# Tuning a minibinder against a DUF1653 protein

The target is a DUF1653 domain-containing protein from Oscillospiraceae: MAGRRICAGYYRRYDGKTVYVISTATDADTGEEIVIWTTYPFADVPRYCTSSKKSFCSFMEVNGERRAKYKRLMNMKISEAAIERLEDEGFRGPVRKRHCR

The starting binder has 89 residues: SEEDEEENLRLLRRLLRIVERAAERKKISREAARRILQMLLIQAQNAGIKLESMAEVVEAFRNDPGDAIEALRALARELLRRLEEQEEE

Co-folded model of the target and the binder:
């Protein structure tokens, strides 16, 4: 109940989409906790969405089965090729020497 | 697992080096910064690192590339520190 904390991170929404929770906040008018999130992949201009914490932590029925509306993701994959591309872009300078034999 | 933790450290060190080089040159494209941020956040989550808020990082990305680079640098160093502490146990 009041003890559950929503950490920043990637969550799978019940419809299969991925969202990134940025933070929680308190509604100054109502005192209600809210969850602030954006879409994944991140957009160039961020779009922020909110949900009450109560709704975010709630359940719904999908095909007759109770399912959490949002579930924290685990074991996401990172492409080493994507990292290598960033290394090449970020570190490009004078012509690189090729190994010679 | 031990193998997964070693891989996470390896990837974080690579990402940190990218950010450090970008900071030294004071030049990074917005797209590259965004991709690096996404990767850092994935690594943090896979490693079980709990982050209370990313609002400061998001704010840095709205200002200018220099603020974004500094925010990425701080984030990567903190993640590396947290992962290294996990291995000491």
């Amino acid at each position: 109940m009041a003890g559950r904390r929503i950490c920043a991170g990637y969550y799978r929404r019940y419809d299969g989409k991925t969202v990134y929770v940025i933070s929680t906040a308190t509604d100054a008018d109502t005192g209600e906790e809210i969850v602030i999130w954006t879409t994944y992949p991140f957009a160039d201009v961020p779009r922020y969405c909110t949900s009450s914490k109560k709704s975010f932590c709630s359940f719904m029925e999908v095909n007759g089965e109770r399912r959490a509306k949002y579930k924290r993701l685990m074991n996401m994959k990172i492409s080493e090729a994507a990292i290598e591309r960033l290394e090449d872009e970020g570190f490009r300078g004078p012509v690189r020497k090729r190994h010679c034999r | 697992s031990e193998e997964d933790e070693e891989e996470n450290l390896r990837l974080l060190r690579r990402l940190l080096r990218i950010v450090e080089r970008a900071a030294e040159r004071k030049k990074i494209s917005r797209e590259a910064a965004r991709r690096i941020l996404q990767m850092l956040l994935i690594q943090a989550q896979n490693a079980g690192i709990k982050l209370e808020s990313m609002a400061e990082v998001v704010e840095a990305f709205r200002n200018d590339p220099g603020d974004a680079i500094e925010a990425l640098r701080a984030l990567a160093r903190e993640l590396l520190r947290r992962l290294e502490e996990q291995e000491e146990e």

The site includes a target helix bearing I83, L86 and F91, the loop before it with M76, K77 and I78, and an aromatic patch around target Y10, Y20 and F42. Binder helix 1 lies against the target helix, while helix 2 crosses the loop and the patch. Below, residues belong to the binder unless marked as the target's.

All structures and binding effects are computed predictions and may be mistaken. Each variant is built on and compared with the current lead, initially the starting binder.

## R35K

Q: What does exchanging arginine for lysine in helix 2 do?

A: Predicted binding is about the same. R35 only grazes target L86, whereas K35 packs against it, as does neighbouring I36. The swap keeps the positive charge, and the added packing brings no clear benefit. The starting binder remains the current lead.

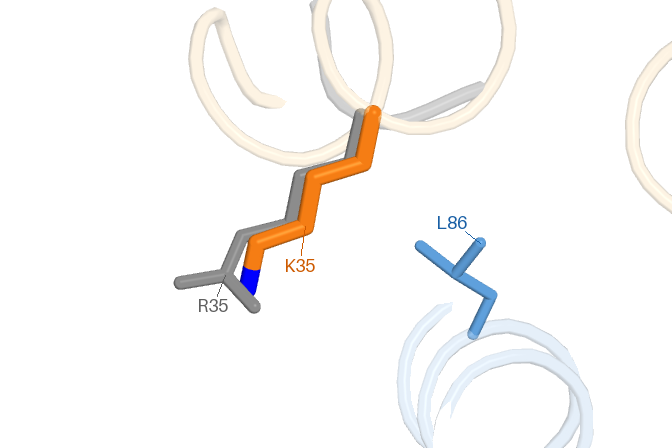
R35K beside target L86, with the old side chain gray, the new one orange and target residues blue. These views use one predicted model apiece and draw its polar contacts as dashes; the text counts only contacts that most of the models share.

## L15K, I49E and K50R

Q: How do a lysine in helix 1 and two swaps in the loop after helix 2 fare?

A: Predicted binding is far weaker. In the current lead, L15 brushes target I83, I49 brushes target R72 and K50 rests on target C7. The variant cannot be placed reliably. Replacing two hydrophobic side chains with charges may be costly, but no swap is isolated.

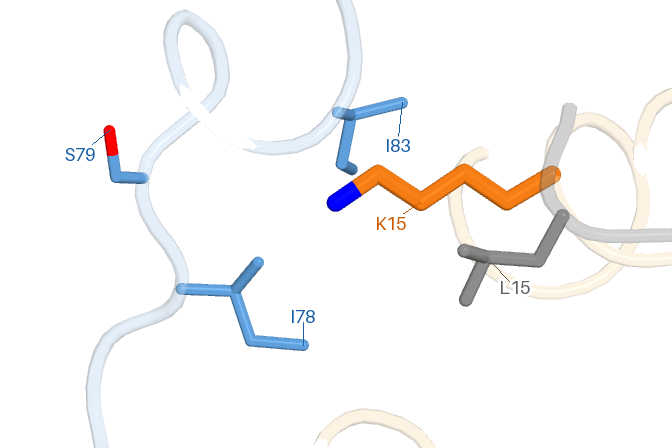
L15K overlaid on the earlier pose, with target I78, S79 and I83.

## R35I

Q: What if position 35 takes a branched hydrophobic side chain?

A: Predicted affinity is essentially unchanged, and the swap is not kept. Like arginine, isoleucine only skims target L86, while M39 loses its packing there. In this background, position 35 seems not to need a charge.

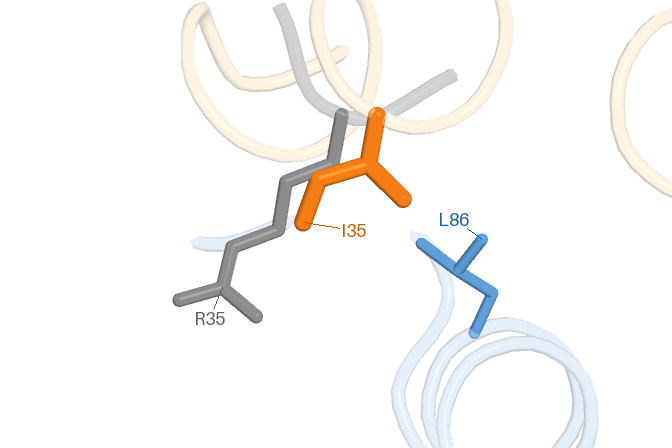
R35I beside target L86.

## E31D, I42A and A55P

Q: What comes of shortening two helix 2 side chains and putting proline in helix 3?

A: Predicted affinity increases, and this variant becomes the current lead. A42 keeps the contacts I42 makes with target Y10 and M76 but gives up target I78. The pose shifts: L11 now packs against target I78, and N8 hydrogen-bonds to that residue's backbone and meets target K77. The smaller alanine may leave room for helix 1 to approach.

D31 also gains a salt bridge to target R85, where E31 has no stable partner, and P55 loses alanine's faint touch on target I22. All three swaps carry forward, and none can be credited alone.

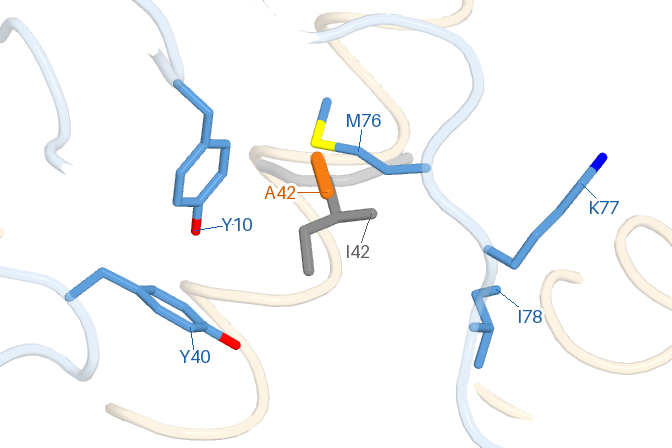
I42A among target Y10, Y40, M76, K77 and I78.

## A32S

Q: What does adding a hydroxyl early in helix 2 do?

A: The modelled interaction gets much weaker. A32 lies at the edge of target L86, E89 and F91, and the serine variant has no dependable pose. Such light contacts do not explain the size of the loss, though serine's polarity and lower helix propensity may contribute.

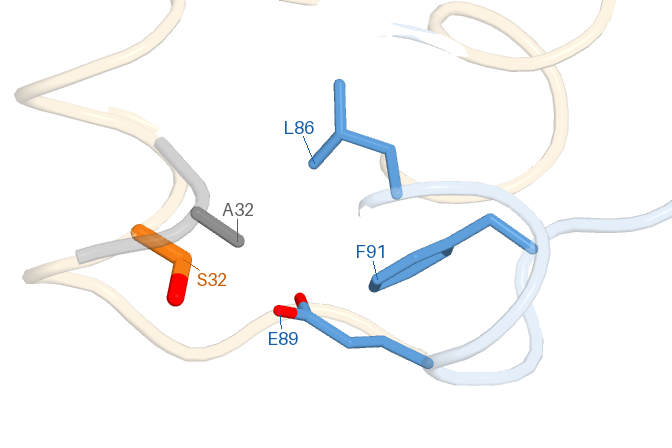
A32S overlaid on the earlier pose, with target L86, E89 and F91.

## L11V

Q: How does valine compare with leucine in helix 1?

A: It underperforms in silico. L11 reaches target I78 and E80, while the shorter V11 settles on target I83, and N8 lets go of the target loop. R35 and M39 gain packing, apparently too little to compensate. Leucine's reach may help hold helix 1 against the loop.

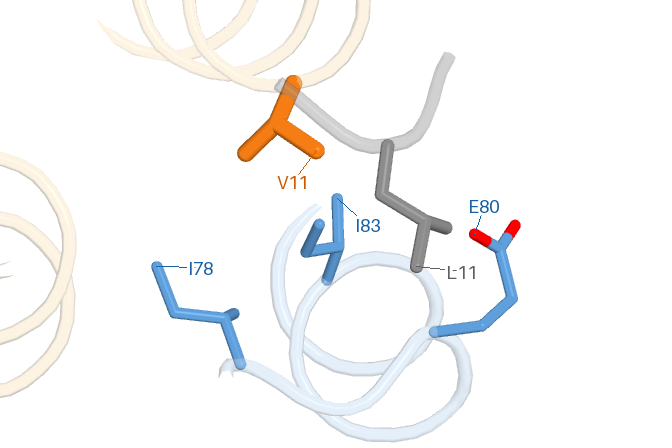
L11V with target I78, E80 and I83.

## R25W, L37K and L41F

Q: What happens with tryptophan in helix 1, plus lysine and phenylalanine in helix 2?

A: Predicted affinity decreases sharply. W25 loses arginine's hydrogen bond to the target G90 backbone and its contact with target F91. K37 gives up leucine's packing against target F42. F41 keeps target Y10 and F42 but trades target Y20 for T18, and the pose shifts. The two leucines may fit the aromatic patch better, although the loss at position 25 could matter as much.

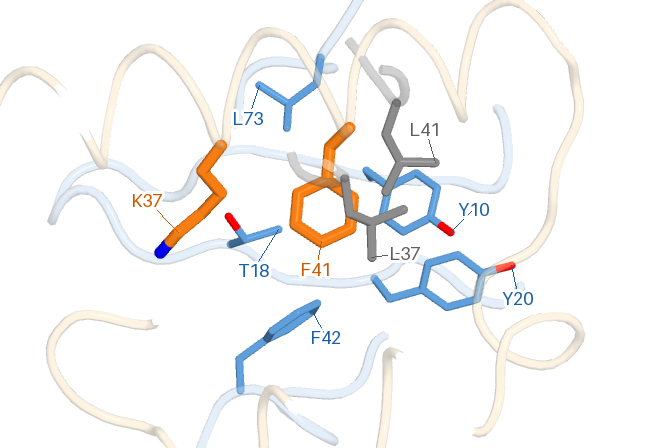
L41F and L37K with target Y10, T18, Y20, F42 and L73.

## R25I, Q38M and E52W

Q: What if polar residues in helix 1, helix 2 and the following loop turn hydrophobic?

A: Predicted binding is much weaker. I25 still meets target F91, and M38 still meets target Y40, P41 and F42. Neither side chain can donate a hydrogen bond, however, and the bonds to the backbone of target G90 and F42 disappear. W52 spreads over target R5, I6 and C7, while N8 and L11 leave target I78. The new packing seems a poor trade for these losses.

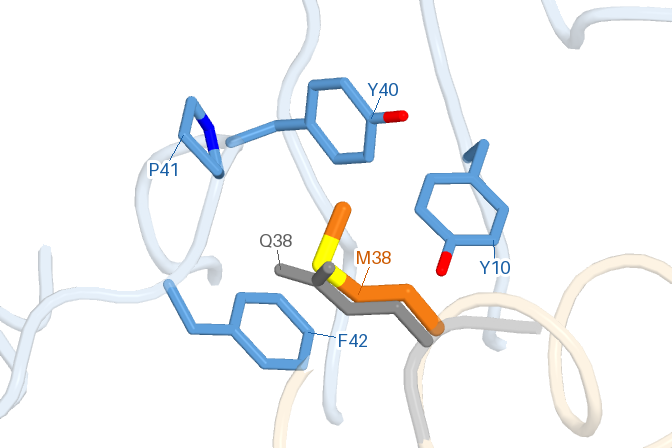
Q38M with target Y10, Y40, P41 and F42.

## L11F, Q38M and Q43E

Q: How does a ring in helix 1 combine with replacing two helix 2 glutamines?

A: The variant underperforms badly in silico and has no reliable placement. In the current lead, L11 sits against target I78 and E80, and Q38 and Q43 bond to the backbone of target F42 and M76, respectively. Methionine and glutamate lack the amide donor, which may matter, as may phenylalanine's bulk.

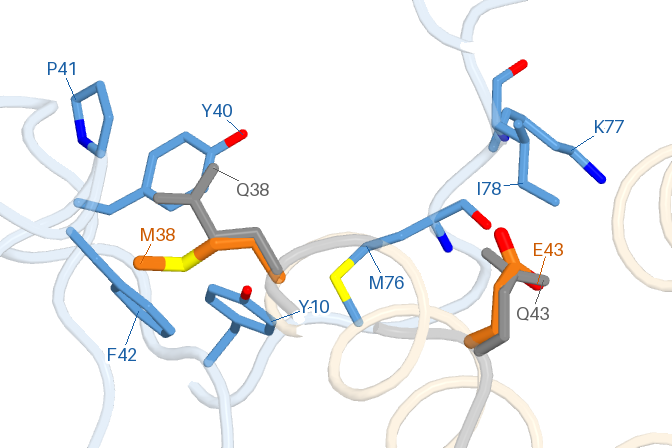
Q38M and Q43E overlaid on the earlier pose, with target Y10, F42, M76 and I78.

## K50E

Q: What does reversing a charge in the loop after helix 2 do?

A: The modelled interaction gets far weaker. K50 has no lasting target contact in the current lead, and E50 gains a salt bridge to target R5. Yet the pose shifts, separating L11 from target I78 and I18 from target I83, and breaking R34's bond to the target F42 backbone. The new ion pair may come at the expense of the wider fit.

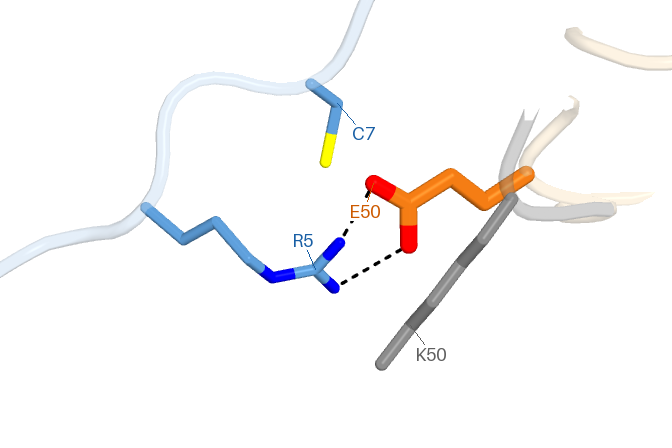
K50E with target R5 and C7.

## D4E

Q: What follows from lengthening an acidic side chain early in helix 1?

A: Predicted affinity decreases greatly. D4 only brushes target K77, and the variant's binding position is uncertain. The contacts do not explain why so conservative a swap has so large an effect.

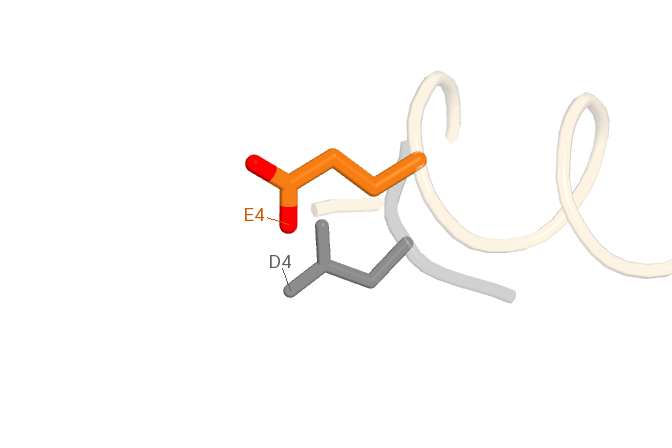
D4E overlaid on the earlier pose, with no target residue near enough to draw.

## R34I, Q45H and E52K

Q: How do isoleucine and histidine in helix 2 fare alongside a loop charge reversal?

A: Predicted binding is weaker. I34 loses arginine's salt bridge to target D44 and its bond to the target F42 backbone. H45 preserves glutamine's bonds to the backbone of target Y10 and L73 and adds one to target R72, while K52 loses only faint contacts. The pose shifts and N8 leaves the target loop. Position 34 is a plausible cause, though it is not tested alone.

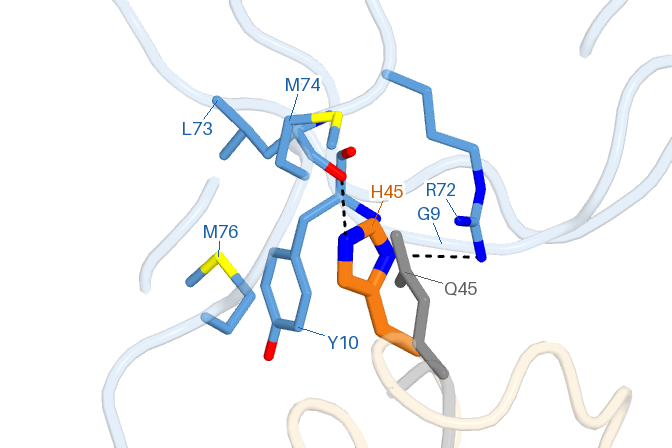
Q45H with target G9, Y10, R72, L73, M74 and M76.

## R25D

Q: What if the arginine late in helix 1 becomes aspartate?

A: Predicted binding is far weaker, and no trustworthy pose emerges. R25 bonds to the target G90 backbone and lies against target F91. Aspartate is shorter and cannot donate that bond, and its charge may be unwelcome near target E89.

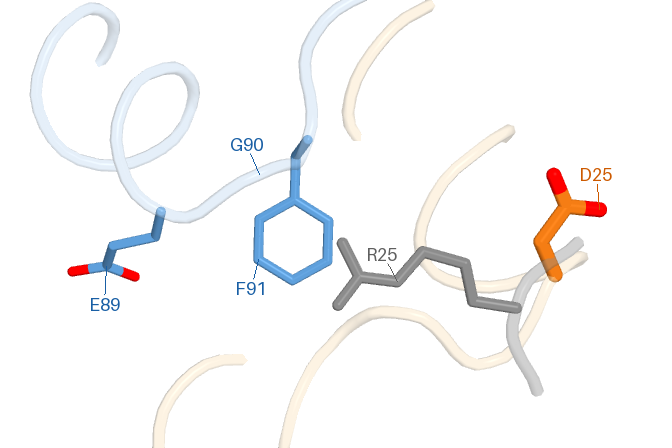
R25D overlaid on the earlier pose, with target E89, G90 and F91.

## D31P

Q: What does proline do near the start of helix 2?

A: It outperforms aspartate in silico, and this variant becomes the current lead. The salt bridge to target R85 goes, and P31 has no stable target contact, while F61 gains packing against target Y48. Proline often suits a helix's first turn, so the benefit may come from steadying the binder's own shape.

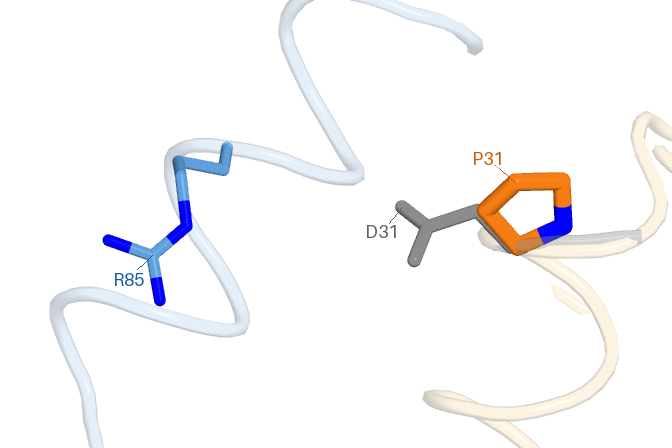
D31P beside target R85.

## E5S, R34K and M39N

Q: What is the effect of serine in helix 1 with lysine and asparagine in helix 2?

A: The modelled interaction gets much weaker. K34 keeps arginine's salt bridge to target D44 and its bond to the target F42 backbone. S5 loses a glancing contact with target K77. M39 skims target I78, A82, I83 and L86, but N39 reaches only the first. The pose shifts, and N8 and L12 leave the target loop. Asparagine may suit this hydrophobic surface poorly, though its share is unknown.

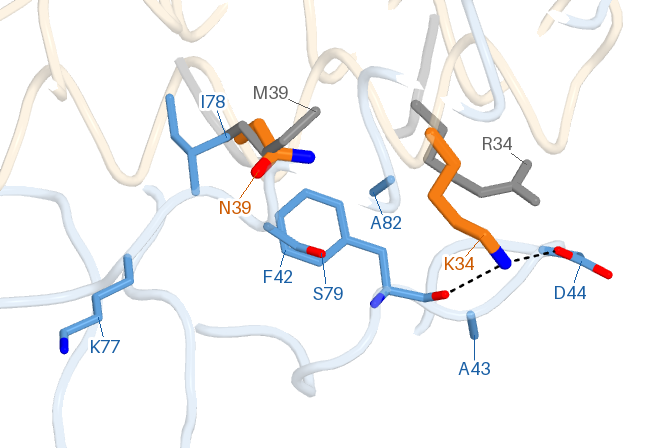
R34K and M39N with target F42, D44, I78 and A82.

## N46T

Q: How does threonine compare with asparagine late in helix 2?

A: Predicted affinity decreases steeply. N46 bonds to the backbone of both target N75 and M76, while T46 keeps only the latter bond and stops packing against that methionine. N8 and L12 also lose the target loop. Asparagine's longer amide probably provides a geometry that threonine's hydroxyl cannot match.

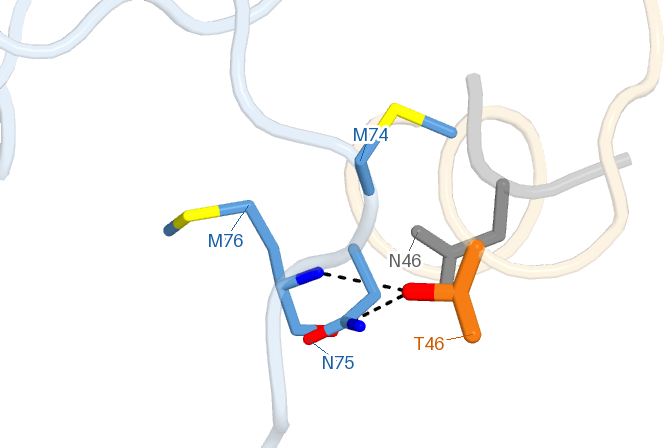
N46T with target M74, N75 and M76.

## R17Y, M39D and Q43L

Q: What happens with tyrosine in helix 1, plus aspartate and leucine in helix 2?

A: This variant heavily underperforms in silico, with no convincing placement. R17 has no regular target partner, M39 borders hydrophobic target residues, and Q43 bonds to the target M76 backbone. A charge at 39 and the missing amide at 43 are both possible causes.

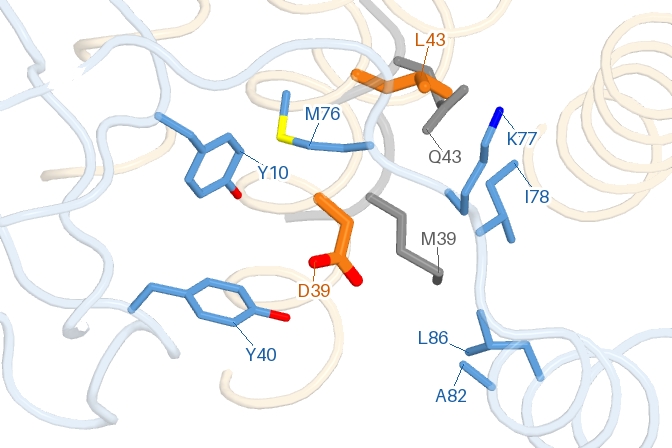
M39D and Q43L overlaid on the earlier pose, with target M76, I78, A82 and L86.

## R14W, L15M and F61N

Q: How do adjacent swaps in helix 1 combine with asparagine in helix 3?

A: Predicted binding is much weaker, and the pose is unresolved. In the current lead, R14 forms salt bridges with target E80 and E87, L15 rests on target I83, and F61 nestles among target Y20, I22, F42 and Y48. Removing both the charge and the ring plausibly loosens two separate parts of the interface.

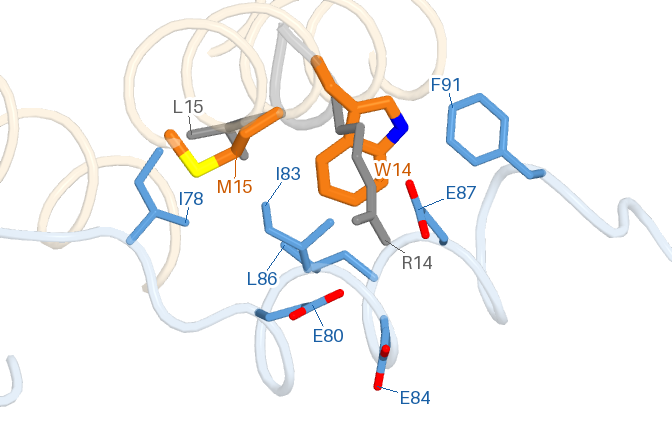
R14W and L15M overlaid on the earlier pose, with target E80, I83 and E87.

## The final design

The best design is the D31P variant, which differs from the start by E31P, I42A and A55P and has far stronger predicted binding.

Its sequence is: SEEDEEENLRLLRRLLRIVERAAERKKISRPAARRILQMLLAQAQNAGIKLESMPEVVEAFRNDPGDAIEALRALARELLRRLEEQEEE

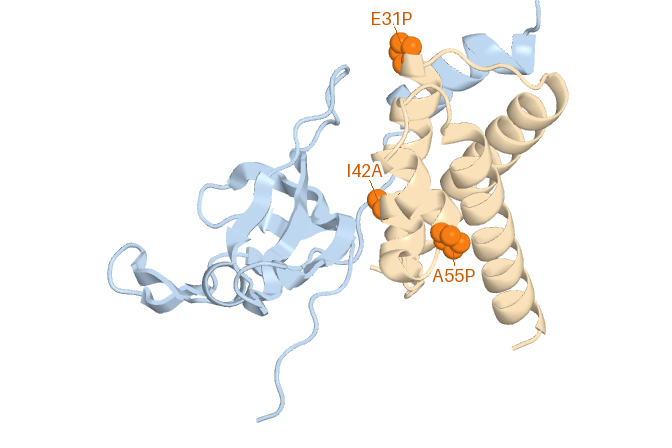
The final complex, with the target pale blue, the binder pale orange and side chains that differ from the start as orange spheres.

## What this target wants from a binder

The predictions favor hydrogen bonds to exposed target backbone, supplied by the amides of N8, Q38, Q43, Q45 and N46. The evidence is most direct for N46, the only one swapped alone. Every variant seen to lose N8's hold on the target loop underperforms in silico.

They also favor hydrophobic side chains on two surfaces: L11, L12, L15 and I18 along target I78 and the target helix, and L37, L41 and F61 on the aromatic patch. Leucine is preferred to valine at 11. Positive charges at 14 and 34 complement target E80, E87 and D44. Proline is favored at 31, while A42 and P55 are supported only as part of a group.

The predictions argue against aspartate at 25, serine at 32, threonine at 46 and glutamate at 4 or 50. Less directly, they discourage placing polar or charged groups against the hydrophobic surfaces. A new contact appears worth having only if the rest of the modelled interface holds.